Student: What is the target, and where does the antibody sit on it?

Tutor: It is a bacterial protein containing the N-terminal domain of the ATP synthase F1 delta/epsilon subunit. The site combines a protruding loop with neighbouring strands, offering both hydrophobic and acidic side chains.

Student: Here is the target sequence: MAVTFHLEILTPNGSELDEQVVSIVAPGELGYLGVLANHAPLITTLSIGDLKVTFEGNREKHYRITGGILKVARNEAVLLTESIEESGE

And the starting antibody Fv: VH: EVQLVESGGGLVQPGGSLRLSCAASGFTGRHYVTHWVRQAPGKGLEWVASIIVDYGVAYYADSVKGRFTISADTSKNTAYLQMNSLRAEDTAVYYCARIAVVFPDKLRLKDTYWGQGTLVTVSS VL: DIQMTQSPSSLSASVGDRVTITCRASQSVSNKLAWYQQKPGKAPKLLIYSASKLASGVPSRFSGSRSGTDFTLTISSLQPEDFATYYCQQTLRAPFTFGQGTKVEIK

Predicted structure:
Amino acid sequence: MAVTFHLEILTPNGSELDEQVVSIVAPGELGYLGVLANHAPLITTLSIGDLKVTFEGNREKHYRITGGILKVARNEAVLLTESIEESGE
Amino acid sequence: EVQLVESGGGLVQPGGSLRLSCAASGFTGRHYVTHWVRQAPGKGLEWVASIIVDYGVAYYADSVKGRFTISADTSKNTAYLQMNSLRAEDTAVYYCARIAVVFPDKLRLKDTYWGQGTLVTVSS
Amino acid sequence: DIQMTQSPSSLSASVGDRVTITCRASQSVSNKLAWYQQKPGKAPKLLIYSASKLASGVPSRFSGSRSGTDFTLTISSLQPEDFATYYCQQTLRAPFTFGQGTKVEIK
């Protein structure tokens, strides 16, 4: 039984993902950063790069993003990016 | 009933400014993004700008970058397009469109609502 | 910028016909493709998003599909209210470009 947090990914095209997730690994400006449930509050810019999202049951999805903003607070995360493509399906 | 109403269009000389408004009513639930899309007379659709409303993050077409500013006032349920340094090629009907998610029968569906447009004419 | 090329530019068909409209992207847009219907003097209306998903309230005679960078809008049995101009739009990244439109005329 994995501890989860709410992740929403938004683009100018609307809501791209709105689910409970186990973890993400996002391309921060200073290197990749990981977010787990109950992470301390955080607002950071993201670079162009790969986003890994892990769901319950060891399912992973990989995305390519064009940078943006990641905001984490109160067991919720929102990732704002101009463009997102699923990769490695 | 869901409605979007654009206003603020009119005739303006090149180099002038106009502010368009997009007032929304009858929406229930969350909306995520407002777009401005324009259509020159007899031409197709052209995306102009978008704003992710709750976060104030905006995106612009290259043709309007630095001249146009999209904004939103959630307390008035209204979005705006400030248009400066207008050019003849900006002449068009300007539509606002709002992206929302609807849940018929627990299916998560996307929908886009449009106003009827406001005409901007840039001419000497 | 990603160019979207629609074909045909216009077509005529009878009530009950199966109609197909195609849209080609100049590079991959994944499934980030929308279809809109626009009637004369009216704003566009969303029909299909994510290449194949129907927007709320859209009749099931409309469908969308993808093969690589080629996208198809199909109307399985054309109705009198379906005469309009149809636009595709790539929704992957800015600028969110539209195709040039396809006018569908009812005989």

Tutor: Antibody residues are marked HC (heavy chain) or LC (light chain) and numbered sequentially along each; unmarked residues are the target's. All structures and binding effects here are computed, with no experimental test. Each step is compared with the parent, the best design so far.

Student: What happens with HC Ile99Ala, HC Lys110Gln and LC Ser28Ala?

Tutor: The modelled interaction gets much weaker, and no reliable pose emerges. In the parent's CDR-H3, HC Ile99 rests against Asn13 and Gly14, and HC Lys110 hydrogen-bonds to the Asn13 backbone; LC Ser28 has no stable contact. Shorter side chains may loosen the hold on this loop, though the mutations cannot be separated.

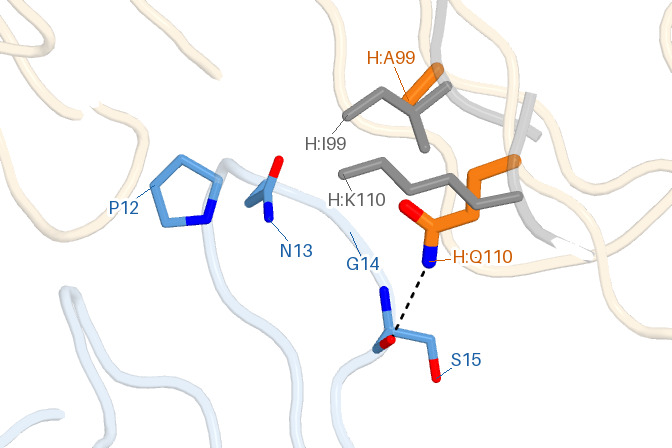
HC Ile99Ala and HC Lys110Gln near Pro12 through Ser15, with old side chains gray, new ones orange and target residues blue. Only one of the repeated predictions is pictured each time, with dashes for its possible hydrogen bonds; some don't hold up in repeat predictions, and the text doesn't count them.

Student: And HC Tyr55Ile with LC Thr91Asn?

Tutor: That pair is predicted to be strongly deleterious, leaving the pose uncertain. HC Tyr55, in CDR-H2, covers the hydrophobic Leu10, Val78 and Leu80, which isoleucine may be too short to span. LC Thr91 lies against Asn13, so either change could matter.

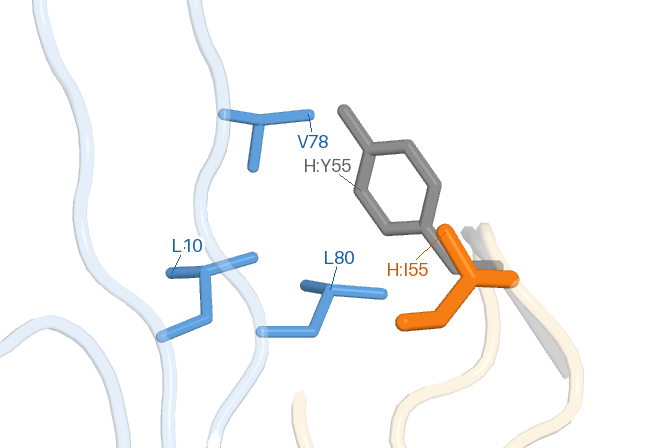
HC Tyr55Ile near Leu10, Val78 and Leu80, overlaid on the parent's pose.

Student: What about LC Phe96His, in CDR-L3?

Tutor: The modelled interaction gets stronger. Phenylalanine touches Pro12, whereas histidine reaches both Pro12 and Asn13. Its smaller, polar ring probably suits the asparagine while still offering the proline a flat face. This becomes the parent.

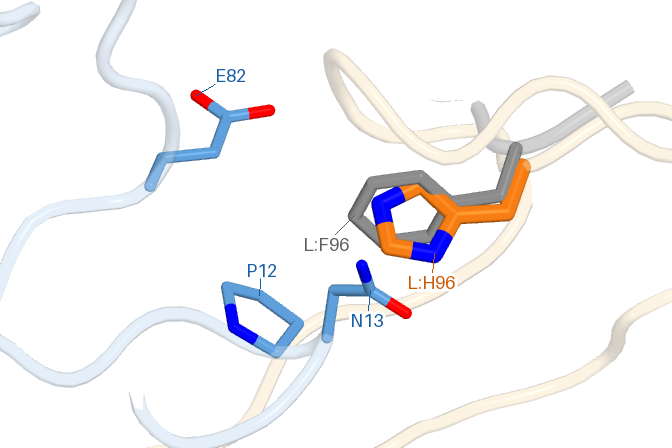
LC Phe96His beside Pro12, Asn13 and Glu82.

Student: How do HC Tyr55Phe, HC Val57Ile and LC Ser30Arg fare?

Tutor: They are predicted to be highly deleterious, with no dependable pose. HC Tyr55 loses only its hydroxyl, while HC Val57 and LC Ser30, which just graze Leu80 and Glu85 respectively, both grow. Crowding is possible, but the contacts don't identify a cause.

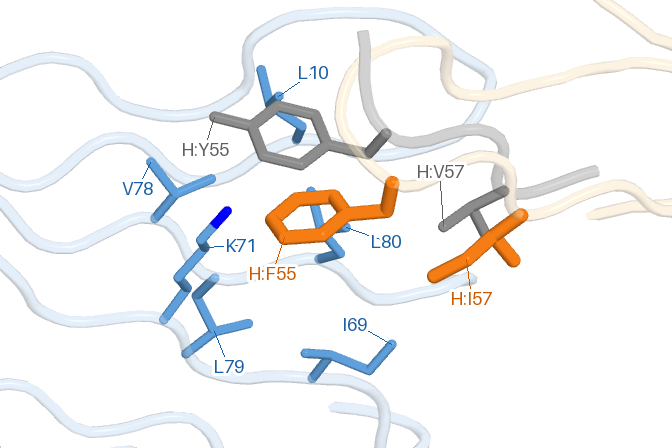
HC Tyr55Phe and HC Val57Ile near Leu10, Val78 and Leu80, overlaid on the parent's pose.

Student: Next come HC His31Tyr, HC Val102Asn and LC Arg93Ile.

Tutor: The modelled interaction weakens sharply, and its geometry is unresolved. In the parent, HC His31 touches Leu10, HC Val102 has no lasting contact, and LC Arg93 brushes Glu82 and Ser83. Removing a positive charge beside this acidic surface may contribute.

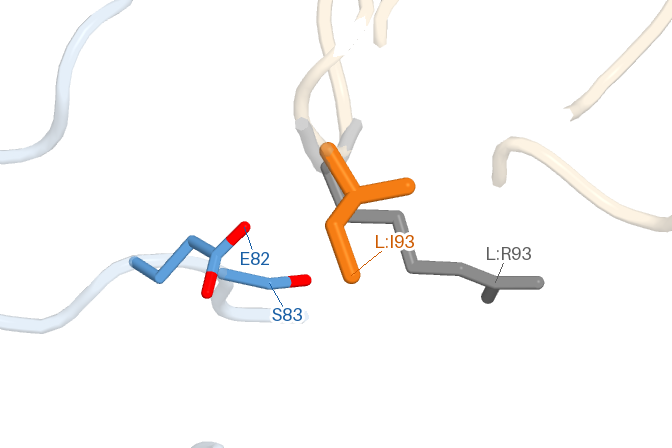
LC Arg93Ile beside Glu82 and Ser83.

Student: What do HC Tyr59Arg and LC His96Tyr do?

Tutor: A large deleterious effect is predicted, without a trustworthy pose. Both parent residues meet Pro12, with HC Tyr59 also against Glu82 and LC His96 against Asn13. Losing one ring and enlarging the other may spoil the fit around the proline.

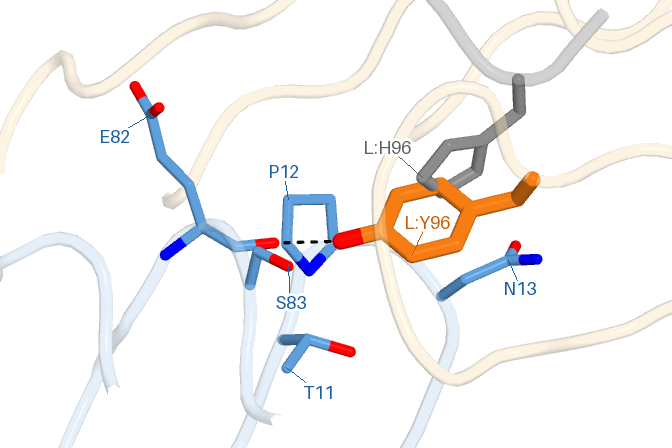
LC His96Tyr near Pro12, Asn13 and Glu82.

Student: And HC Tyr59Val, LC Lys32Tyr and LC Arg93Gln?

Tutor: The modelled interaction becomes far weaker, with no clear placement. The set removes the ring against Pro12 and Glu82, the salt bridge from LC Lys32 to Glu16, and the charge near Glu82. Any of these could be costly.

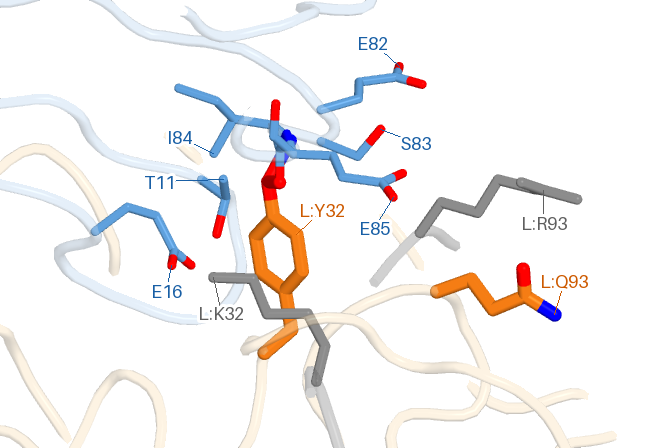
LC Lys32Tyr and LC Arg93Gln near Glu16, Glu82 and Glu85.

Student: What of HC Lys110Arg with LC Ala94Thr?

Tutor: The pair is predicted to be strongly beneficial. LC Thr94 keeps alanine's backbone hydrogen bond to Glu82, adding another hydrogen bond and close packing there; a small hydroxyl side chain suits a carboxylate. Meanwhile HC Arg110 gives up lysine's bond to Asn13, and HC Val33 loses touch with Gly14. Threonine is the likelier contributor, though it isn't tested alone. Both mutations carry forward.

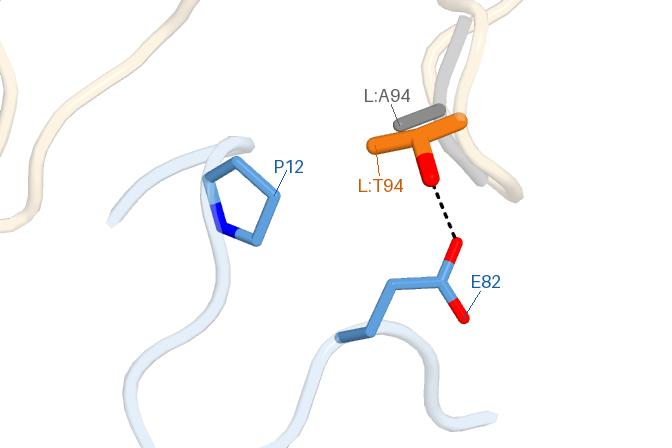
LC Ala94Thr beside Pro12 and Glu82.

Student: How about HC Val33Tyr, HC Tyr59Ala and LC Arg93Asn?

Tutor: The modelled interaction gets much weaker, and no pose is convincing. HC Val33 and HC Tyr59 both flank Pro12, so one substitution may crowd it while the other leaves a gap. In this parent LC Arg93 forms a salt bridge with Glu85, which asparagine cannot.

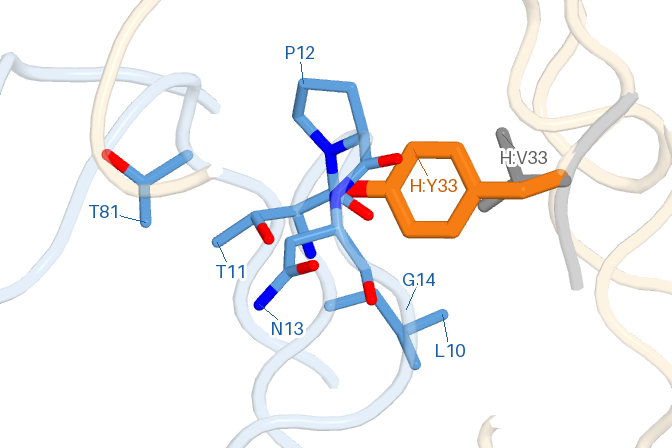
HC Val33Tyr near Leu10 through Gly14, overlaid on the parent's pose.

Student: And HC Tyr32Asn, HC Ile52Asp and LC Arg93Glu?

Tutor: These are predicted to be severely deleterious, with the pose in doubt. HC Tyr32 hydrogen-bonds to Glu8 and lies against it, Leu10 and Ser15, while HC Ile52 contacts Leu10 and Thr11. The mutations shrink that cover and put negative charges beside Leu10 and Glu85, both plausibly unfavorable.

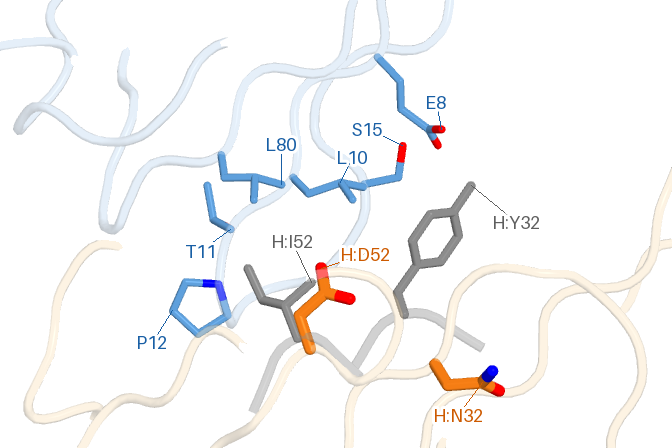
HC Tyr32Asn and HC Ile52Asp near Glu8, Leu10 and Thr11, overlaid on the parent's pose.

Student: What does HC Ala58Thr do?

Tutor: It is predicted to be neutral. Neither side chain at this CDR-H2 position steadily contacts the target, and the parent stays.

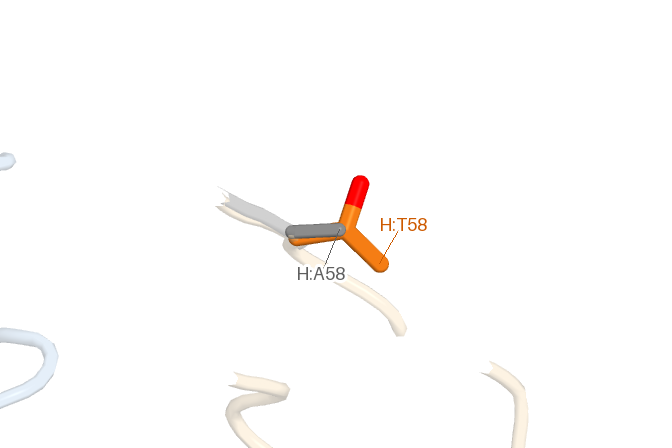
HC Ala58Thr, with no target residue close enough to draw.

Student: And HC Phe103Lys, in CDR-H3?

Tutor: The modelled interaction is essentially unchanged. Neither residue engages the target consistently, which may explain why such different chemistry is tolerated. It isn't adopted here.

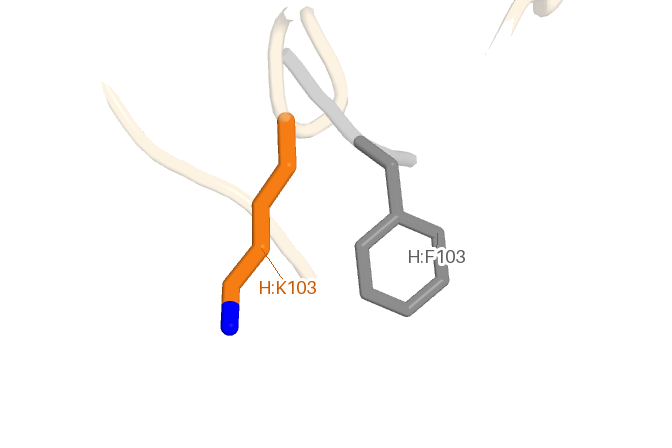
HC Phe103Lys, with no target residue within drawing range.

Student: What if HC Phe103Lys joins LC Lys32Tyr and LC His96Phe?

Tutor: The modelled interaction gets far weaker. LC Tyr32 trades the Glu16 salt bridge for hydrogen bonds to Glu16 and the Ile84 backbone. LC Phe96 keeps Pro12 but loses Asn13, and LC Thr91 swaps its packing and hydrogen bond there for a backbone bond. HC Tyr32 loses its Glu8 bond, while HC Ile52 gains Pro12. Since HC Lys103 alone is predicted to be neutral, the LC changes are the likely cause.

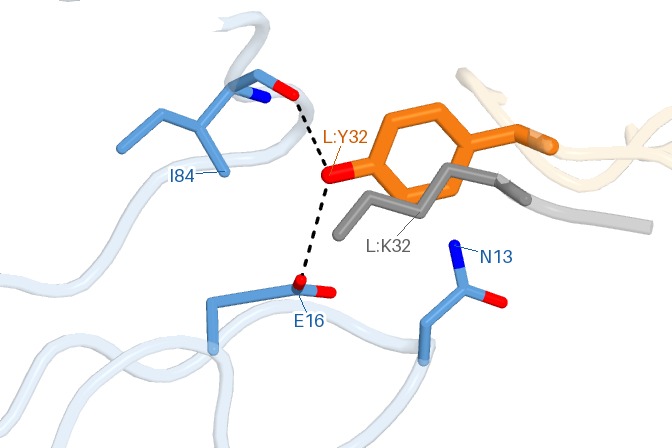
LC Lys32Tyr near Asn13, Glu16 and Ile84.

Student: What about HC Val33Gln, in CDR-H1?

Tutor: It is predicted to be deleterious. Yet glutamine keeps valine's Pro12 contact, touches Gly14 and hydrogen-bonds to the Thr11 and Gly14 backbones, while HC Ile52 gains Leu80. The contacts don't explain the loss; perhaps burying a flexible polar group costs more than its bonds repay.

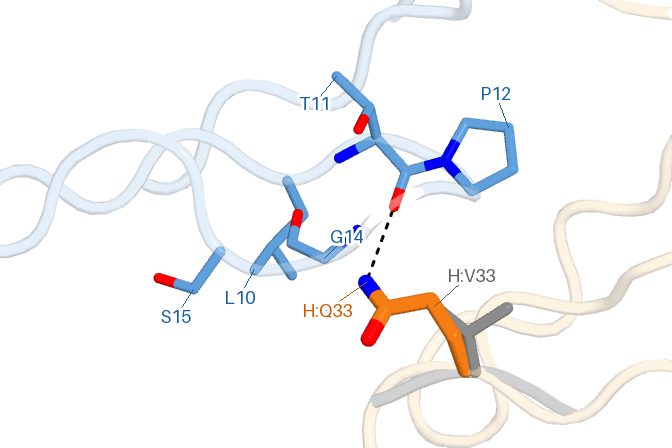
HC Val33Gln near Thr11, Pro12 and Gly14.

Student: And HC His31Asn, HC Phe103Lys and HC Arg110Tyr?

Tutor: Together they are predicted to be beneficial. None of these positions has a persistent target contact before or after, and HC Tyr32 loses its hydrogen bond to Glu8, so the contacts leave the gain unexplained. An effect on loop shape is conceivable. All three are kept.

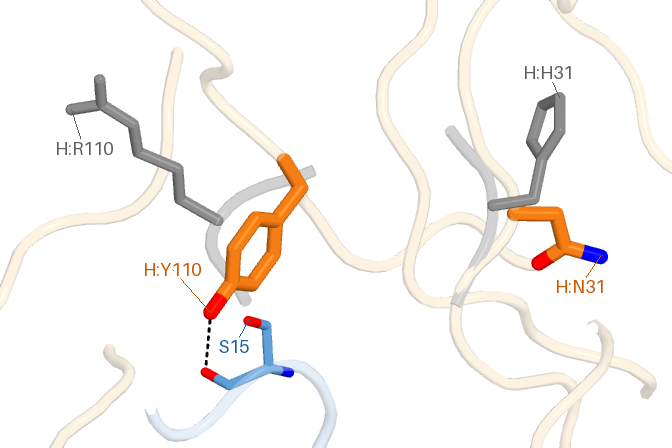
HC Arg110Tyr and HC His31Asn near Ser15, with the old binder overlaid on the new pose.

Student: Which design comes out best overall?

Tutor: That last one, with a confidently modelled interface and a far stronger predicted interaction than the start. Relative to the start, it carries HC His31Asn, HC Phe103Lys, HC Lys110Tyr, LC Ala94Thr and LC Phe96His.

Its sequence is: VH: EVQLVESGGGLVQPGGSLRLSCAASGFTGRNYVTHWVRQAPGKGLEWVASIIVDYGVAYYADSVKGRFTISADTSKNTAYLQMNSLRAEDTAVYYCARIAVVKPDKLRLYDTYWGQGTLVTVSS VL: DIQMTQSPSSLSASVGDRVTITCRASQSVSNKLAWYQQKPGKAPKLLIYSASKLASGVPSRFSGSRSGTDFTLTISSLQPEDFATYYCQQTLRTPHTFGQGTKVEIK

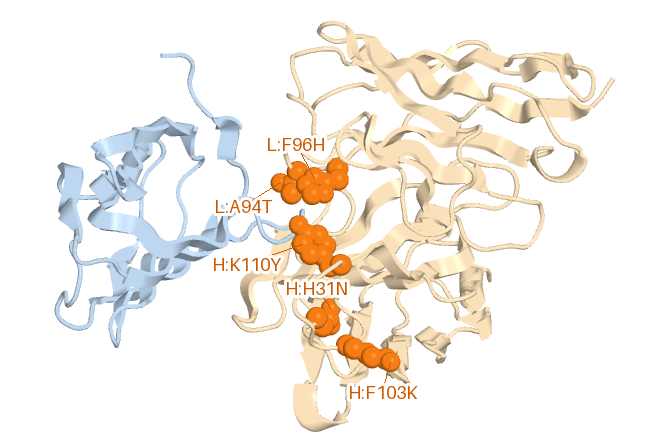
The final complex, with the target pale blue, the binder pale orange and side chains differing from the start as orange spheres.

Student: So what does this target want from a binder?

Tutor: The predictions favor a close fit around Pro12 and Asn13: compact, nonpolar HC Val33 and aromatic HC Tyr59 at the proline, HC Ile99 and LC Thr91 at the asparagine, and the small polar ring of LC His96 touching both. HC Ile52 and HC Tyr55 supply hydrophobic cover around Leu10.

The acidic residues suit positive charges and hydrogen-bond donors: HC Arg30 for Glu8, LC Lys32 for Glu16, LC Arg93 for Glu85 and LC Thr94 for Glu82.

The predictions disfavor glutamine at HC position 33 and, less certainly because those mutations come in groups, replacing the tyrosines, removing positive charges or adding acidic ones. Extra hydrogen bonds alone do not guarantee a stronger modelled interaction.